# Fitting a minibinder to magnetic particle membrane specific GTPase P16

The binder covers a long, helical surface of magnetic particle membrane specific GTPase P16 from Rhodospirillales, where polar side chains interrupt a mostly hydrophobic stretch. It is a 63-residue minibinder that lays two helices along this surface.

Target sequence, possibly one domain of the protein: MAAKQTEQFFDFDVAKYLGDFKVPGVDVETIVANQRKNIEALTQANKLAFEGLQNVVKRQVEILRQTMDEVAQVSKDFAEPGSPQDKAAKQAEFAKDAFERALANARELAEMIAKANSEAFDLLNKRFTQSLDEAREVFTKAGKK

Starting binder: NFAKLAEEAAAITTKTQFVTVEVLANAPDDGGDGEEAIKEVKEFIKETLEFLEDLLDFLDKNQ

Modelled complex:
């Protein structure tokens, strides 16, 4: 039983399978086409989510490269001649600027994640709305004969 | 779940930046200990960056 179901599941000749399946009063071709649209919507939503993850990681690499450059500059500035008061003032200014950048970067990454999730959700929600219209249409045609 | 993975990855960068801020704000101004703290932060950022670059390469290859 399970082996037969697995073989039927791997059968990709949909046109031949549809030709053997004729149920009166049921528009099987429209139902199958609508299910294909559902699968395509799920595939596209996964693609958007994956691309969103790639974009977040790419931005993280950029942020850390910039952070490394900034720390390297601080090392050079501390090595230059200057009073202890001037170096302490530079240290405090850098720490303040770095804190503000870290907050802005954290907000940017959160917004990128929210945007990617929203795009994937909107695509699925639009498809869900379409599927309700398609179901109503199937019932309407079944009622007309 | 790509959304959770993205959140966890973003937390790594956020933590690294705030650790950097904390070290730089509190680094001793006695020359030796201050420079060593900055050196340690640079190594931490470098290691984190290498991890994220490897992750990005993995994601690019497994589309």

None of these binders has been made or assayed, so structures and outcomes alike are computed. Each change is applied to the working design, the best binder up to that point.

## Leu52Asp

Which direction does predicted binding move with Leu52Asp? Sharply downward. Leu52, in the binder's second helix, rests against target Gln60 and Leu64. With aspartate, the binder cannot be placed reliably, so its new contacts are unknown. Burying a charge in place of a hydrophobic side chain is the likely cost. Leucine stays.

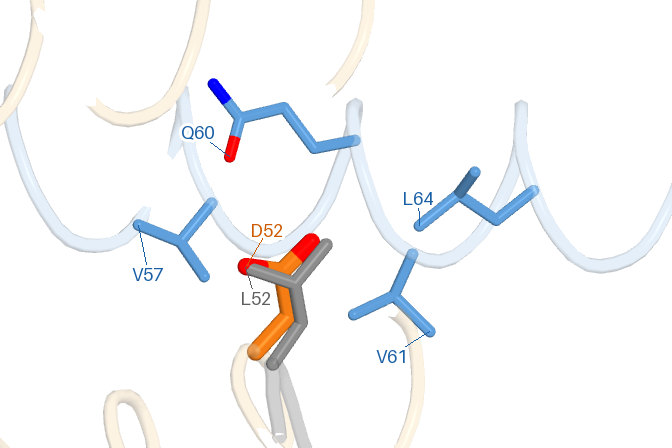
Leu52Asp, with the old side chain gray, the new one orange, and target Val57, Gln60, Val61 and Leu64 blue. Only one of the repeated predictions is pictured each time, with dashes for its possible hydrogen bonds; the description keeps to bonds found in a majority of the models.

## Thr13Leu

What is the modelled binding consequence of Thr13Leu? Decline, and a large one. In the first helix, Thr13 hydrogen-bonds to target Gln60 and nestles among Ile63, Leu64 and Leu109. The leucine design yields no trustworthy bound structure, probably because the side chain is bulkier and lacks the hydroxyl. Threonine is kept.

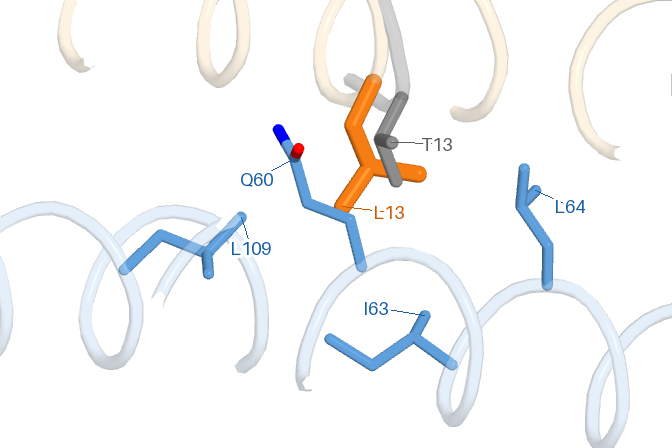
Thr13Leu beside target Gln60, Ile63, Leu64 and Leu109.

## Ile38Leu

Would you expect Ile38Leu to help the binder engage the target? No, predicted engagement seems unaffected. Both side chains reach from the second helix to target Phe78. Leucine also touches target Val74, but the extra contact brings no clear benefit, and isoleucine remains.

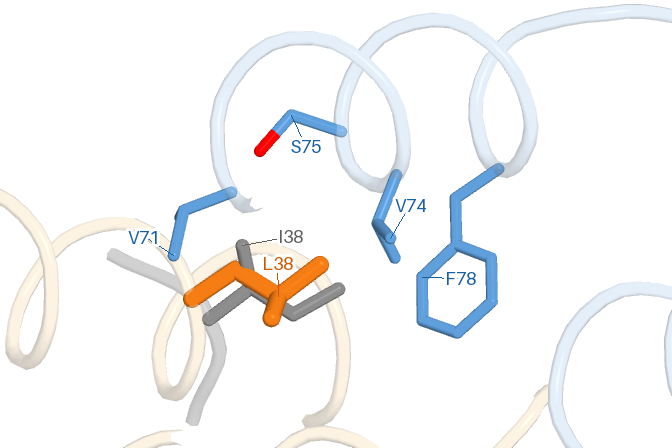
Ile38Leu with target Val71, Val74, Ser75 and Phe78.

## Thr14Leu

True or false: Thr14Leu is predicted to bind less tightly than the working design? True, by a wide margin. Thr14, in the first helix, only grazes target Ala106, whereas leucine presses against both Ala106 and Leu109. However, binder Thr13 loses target Ile63 and Leu109, and binder Ala10 loses its backbone hydrogen bond to target Gln60. The added bulk seems to unseat its neighbours, and the change is dropped.

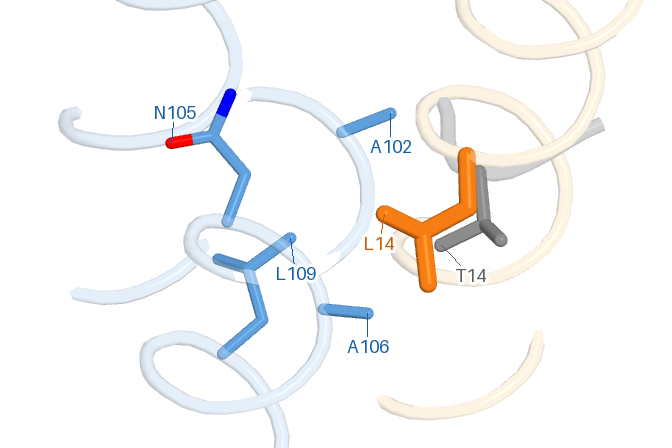
Thr14Leu near target Ala102, Asn105, Ala106 and Leu109.

## Phe18Trp

How is computed binding affected by Phe18Trp? Negatively. Either ring on the first helix meets target Phe99, Ala102 and Leu103, but with tryptophan the backbone hydrogen bond between binder Ala10 and target Gln60 disappears. The larger ring may shift the helix. Phenylalanine stays.

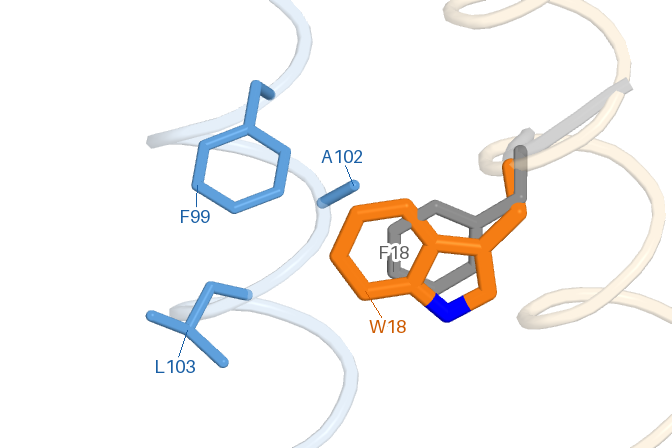
Phe18Trp with target Phe99, Ala102 and Leu103.

## Phe2Pro

Which way does predicted binding move with Phe2Pro? Upward. Like phenylalanine, proline lies against target Ala49, Phe50 and Leu53. Elsewhere, binder Ala27 gains target Phe78, while binder Thr13 loses target Ile63 and Leu109. These contacts do not clearly explain the gain, though proline often suits the start of a helix, where this one sits. Phe2Pro joins the working design.

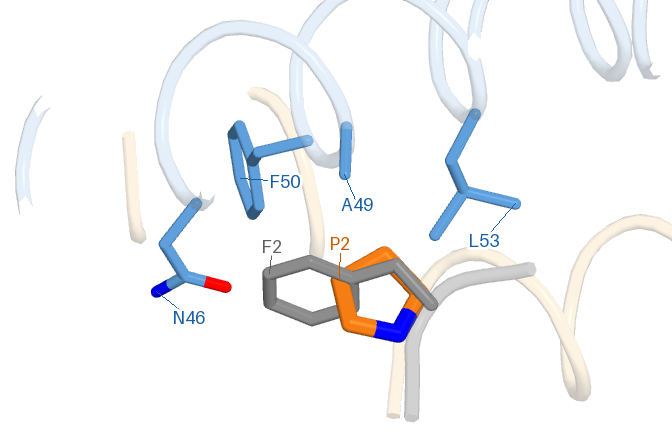
Phe2Pro beside target Asn46, Ala49, Phe50 and Leu53.

## Ala6Val

What verdict describes the expected binding consequence of Ala6Val? None, essentially. Ala6, in the first helix, touches target Leu53 and Ile113; valine keeps Leu53 and trades Ile113 for Val56 and Val57. Binder Pro2 and Leu5 lose contacts while Ala3 and Leu24 gain some, so the effects may cancel. Alanine is retained.

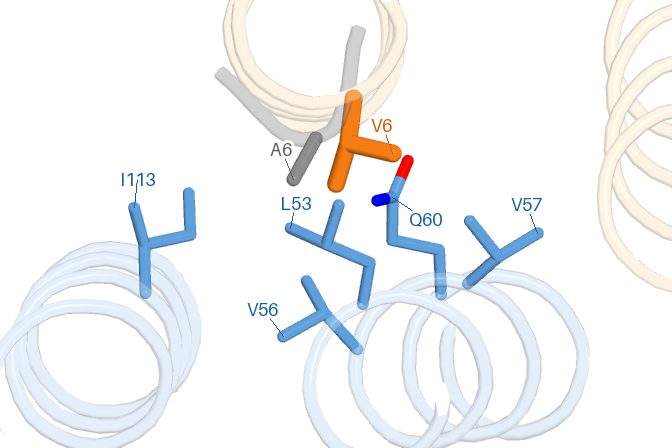
Ala6Val among target Leu53, Val56, Val57, Gln60 and Ile113.

## Lys42Leu

Should Lys42Leu help the binder engage the target? No, modelled engagement is about the same. Both residues, on the second helix, lean on target Met68 and Val71. Leucine adds target Ala72 but gives up lysine's hydrogen bond to Ser75, apparently an even exchange amid other packing shifts. Lysine stays.

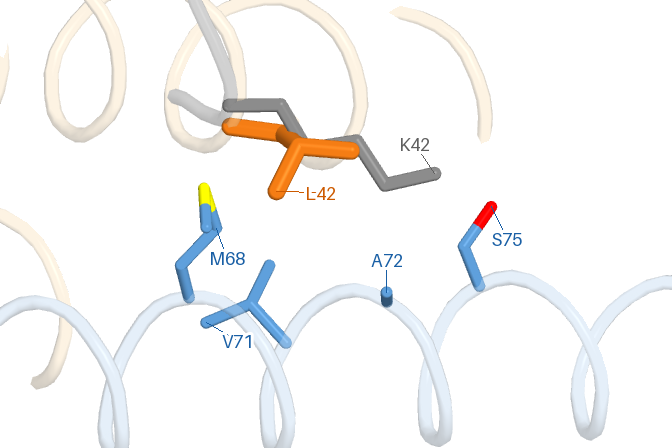
Lys42Leu with target Met68, Val71, Ala72 and Ser75.

## Leu49Glu

True or false: Leu49Glu is expected to bind less tightly than the working design? True. Leu49, in the second helix, contacts target Val61, Leu64 and Arg65. Glutamate loses Val61 and forms a salt bridge with Arg65. That pairing probably fails to repay the cost of putting a charge on a largely hydrophobic patch, and the change is set aside.

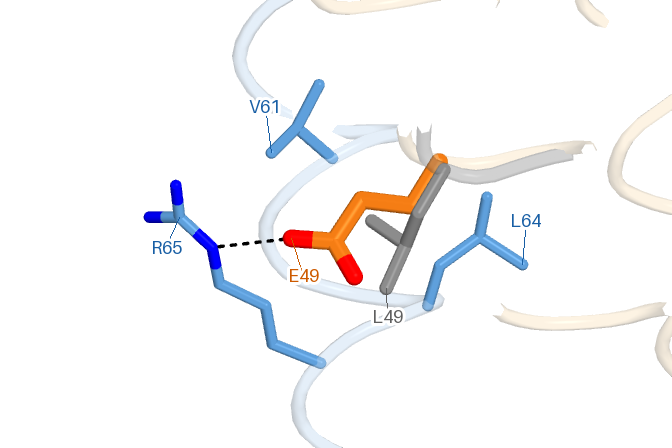
Leu49Glu beside target Val61, Leu64 and Arg65.

## Leu49Ile

How is predicted binding affected by Leu49Ile? It isn't, really. Isoleucine keeps target Leu64 and Arg65 and, like glutamate, loses Val61. This suggests that glutamate suffers more from its charge than from the missing contact. Leucine remains.

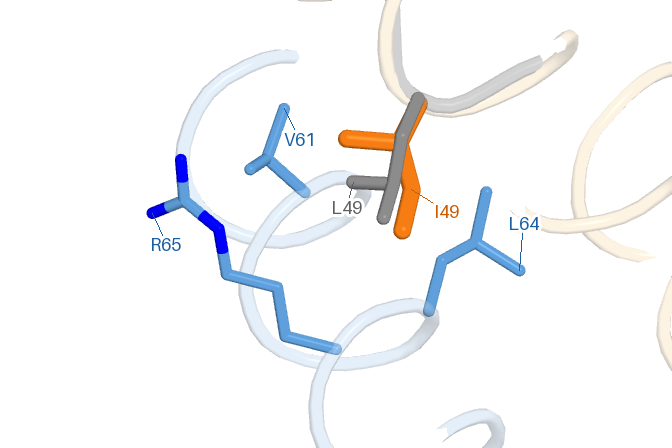
Leu49Ile beside target Val61, Leu64 and Arg65.

## Leu24Ala

In which direction does Leu24Ala move computed binding? Steeply downward. Leu24, late in the first helix, spans target Val74 and Ala95. Alanine touches target Phe94 and Ala95 and keeps the backbone hydrogen bond to Gln91, but no longer reaches Val74. Binder Ala27 also loses target Phe78, and binder Ala10 its bond to target Gln60. A longer side chain seems necessary to fill this space, so leucine stays.

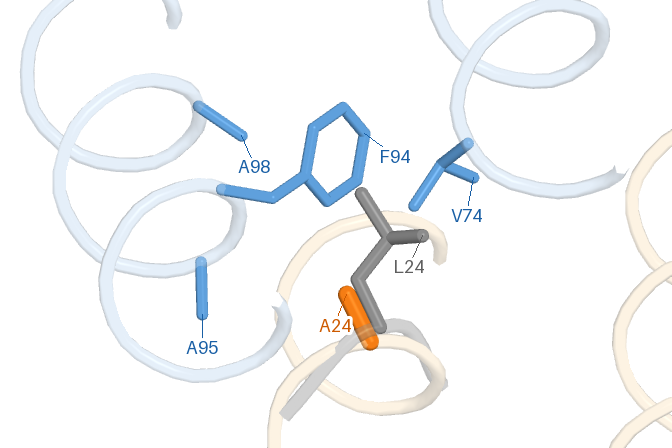
Leu24Ala among target Val74, Phe94, Ala95 and Ala98.

## Ala9Tyr

What is the predicted effect of Ala9Tyr on binding? Negligible. This first-helix position keeps its backbone hydrogen bond to target Gln60, and the ring adds contact with Leu53. Binder Thr13 regains target Ile63 and Leu109, but binder Ala27 and Lys42 lose their links to target Phe78 and Ser75, respectively. The change is not carried forward.

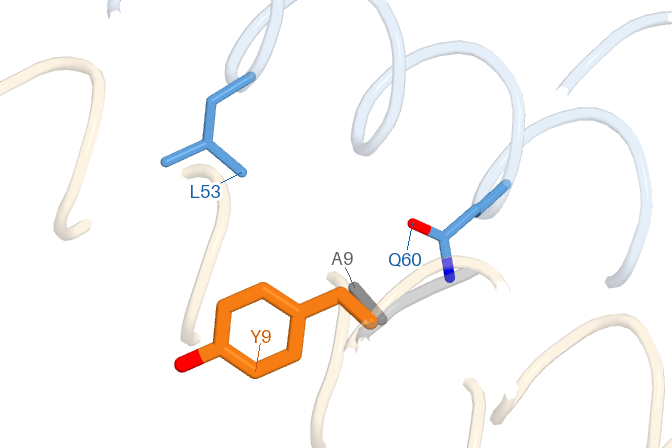
Ala9Tyr with target Leu53 and Gln60.

## Val21Leu

Would you expect Val21Leu to help engagement? No, it is predicted to hinder it greatly. Val21, in the first helix, fits against target Ala98 and Phe99, while leucine keeps only Phe99. Hydrogen bonds from binder Ala10 to target Gln60 and from binder Gln17 to target Thr67 also vanish. The longer side chain may lever the helix out of position. Valine is kept.

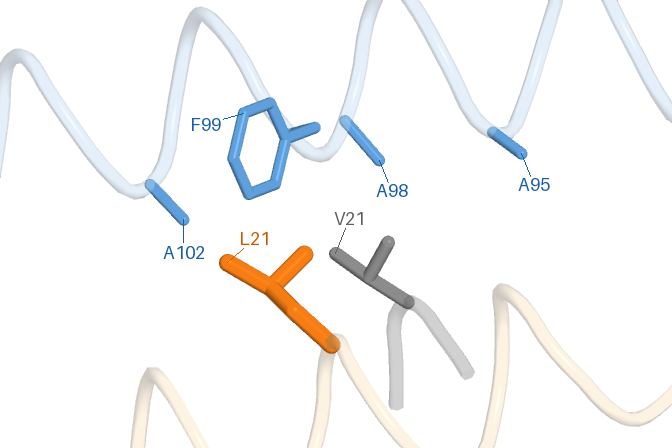
Val21Leu near target Ala95, Ala98, Phe99 and Ala102.

## Pro2Tyr

True or false: modelled binding is weaker with Pro2Tyr than with the working design? True, much weaker. Tyrosine meets the same target residues as proline, Ala49, Phe50 and Leu53, so the contacts leave the drop unexplained. Proline outperforms both aromatic residues, consistent with a backbone preference at the helix start, and it stays.

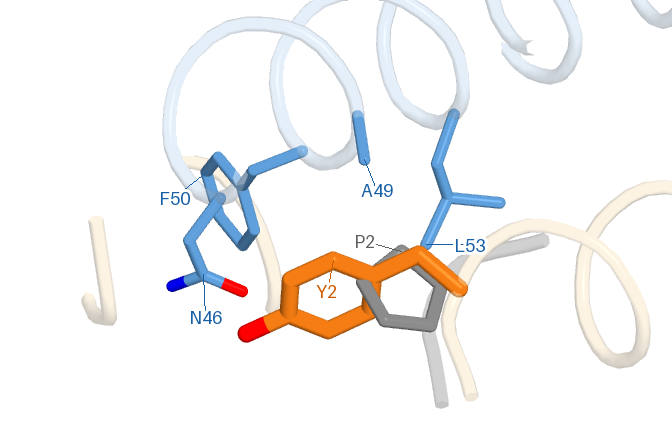
Pro2Tyr beside target Asn46, Ala49, Phe50 and Leu53.

## Ala9Ser

How does Ala9Ser affect expected binding? Positively. Serine keeps alanine's backbone hydrogen bond to target Gln60 and adds one through its hydroxyl. Binder Thr13 recovers target Ile63 and Leu109, and binder Leu24 gains target Phe94. Tyrosine at position 9 restores the same Thr13 contacts without benefit, so the new hydrogen bond is the likelier cause. Ala9Ser joins Phe2Pro in the working design.

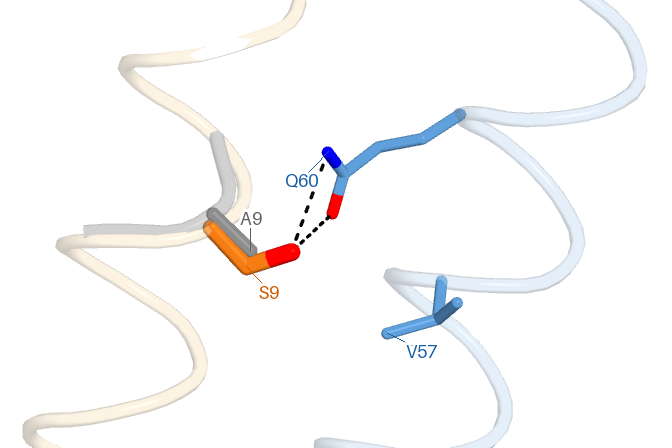
Ala9Ser with target Val57 and Gln60.

## Leu49Ile with Ser9 in place

Where does Leu49Ile move predicted binding now that the binder carries Ser9? Nowhere; it stays about flat. Leucine here touches target Val61 and Arg65, and isoleucine touches Leu64 and Arg65. Either hydrophobic shape again appears acceptable, and leucine is retained.

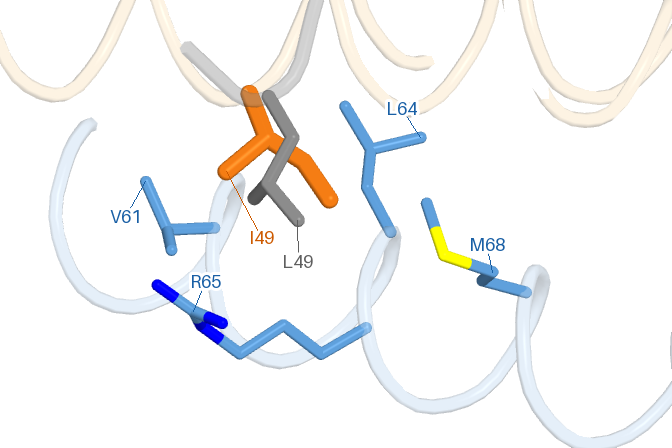
Leu49Ile among target Val61, Leu64, Arg65 and Met68.

## Gln17Glu

What verdict sums up computed binding after Gln17Glu? Similar. Glutamate preserves this first-helix position's packing against target Ile63, Ala102 and Asn105, along with the hydrogen bond to Asn105. The bond to target Thr67 is lost, which suggests it is dispensable. Glutamine stays.

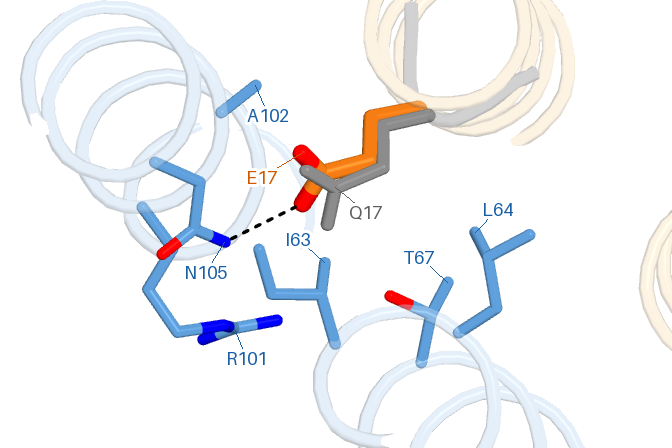
Gln17Glu with target Ile63, Thr67, Arg101, Ala102 and Asn105.

## Phe2Pro+Ala9Ser

The best design overall carries Phe2Pro+Ala9Ser and is predicted to bind far better than the starting binder, with a confidently modelled interface.

Final binder: NPAKLAEESAAITTKTQFVTVEVLANAPDDGGDGEEAIKEVKEFIKETLEFLEDLLDFLDKNQ

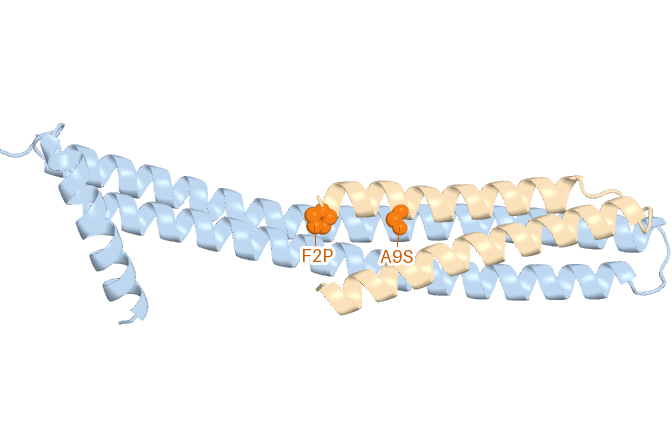
The whole final complex, with the target pale blue, the binder pale orange and the Phe2Pro+Ala9Ser side chains as orange spheres.

The predictions favor a hydrophobic interface with well-placed polar groups around target Gln60. Binder positions 9 and 13 do best with small hydroxyl side chains that bond to it, and several weaker designs lose its backbone bond with binder Ala10. Leucine suits binder position 52, against target Leu64, and position 24, against target Val74. Binder positions 38 and 49 accept leucine or isoleucine, and proline is preferred at position 2.

They disfavor acidic residues at binder positions 49 and 52, trimming position 24 to alanine, and extra bulk at positions 13, 14, 18 and 21. Along that stretch of the first helix, the modelled target prefers the close fit of two threonines, a phenylalanine and a valine.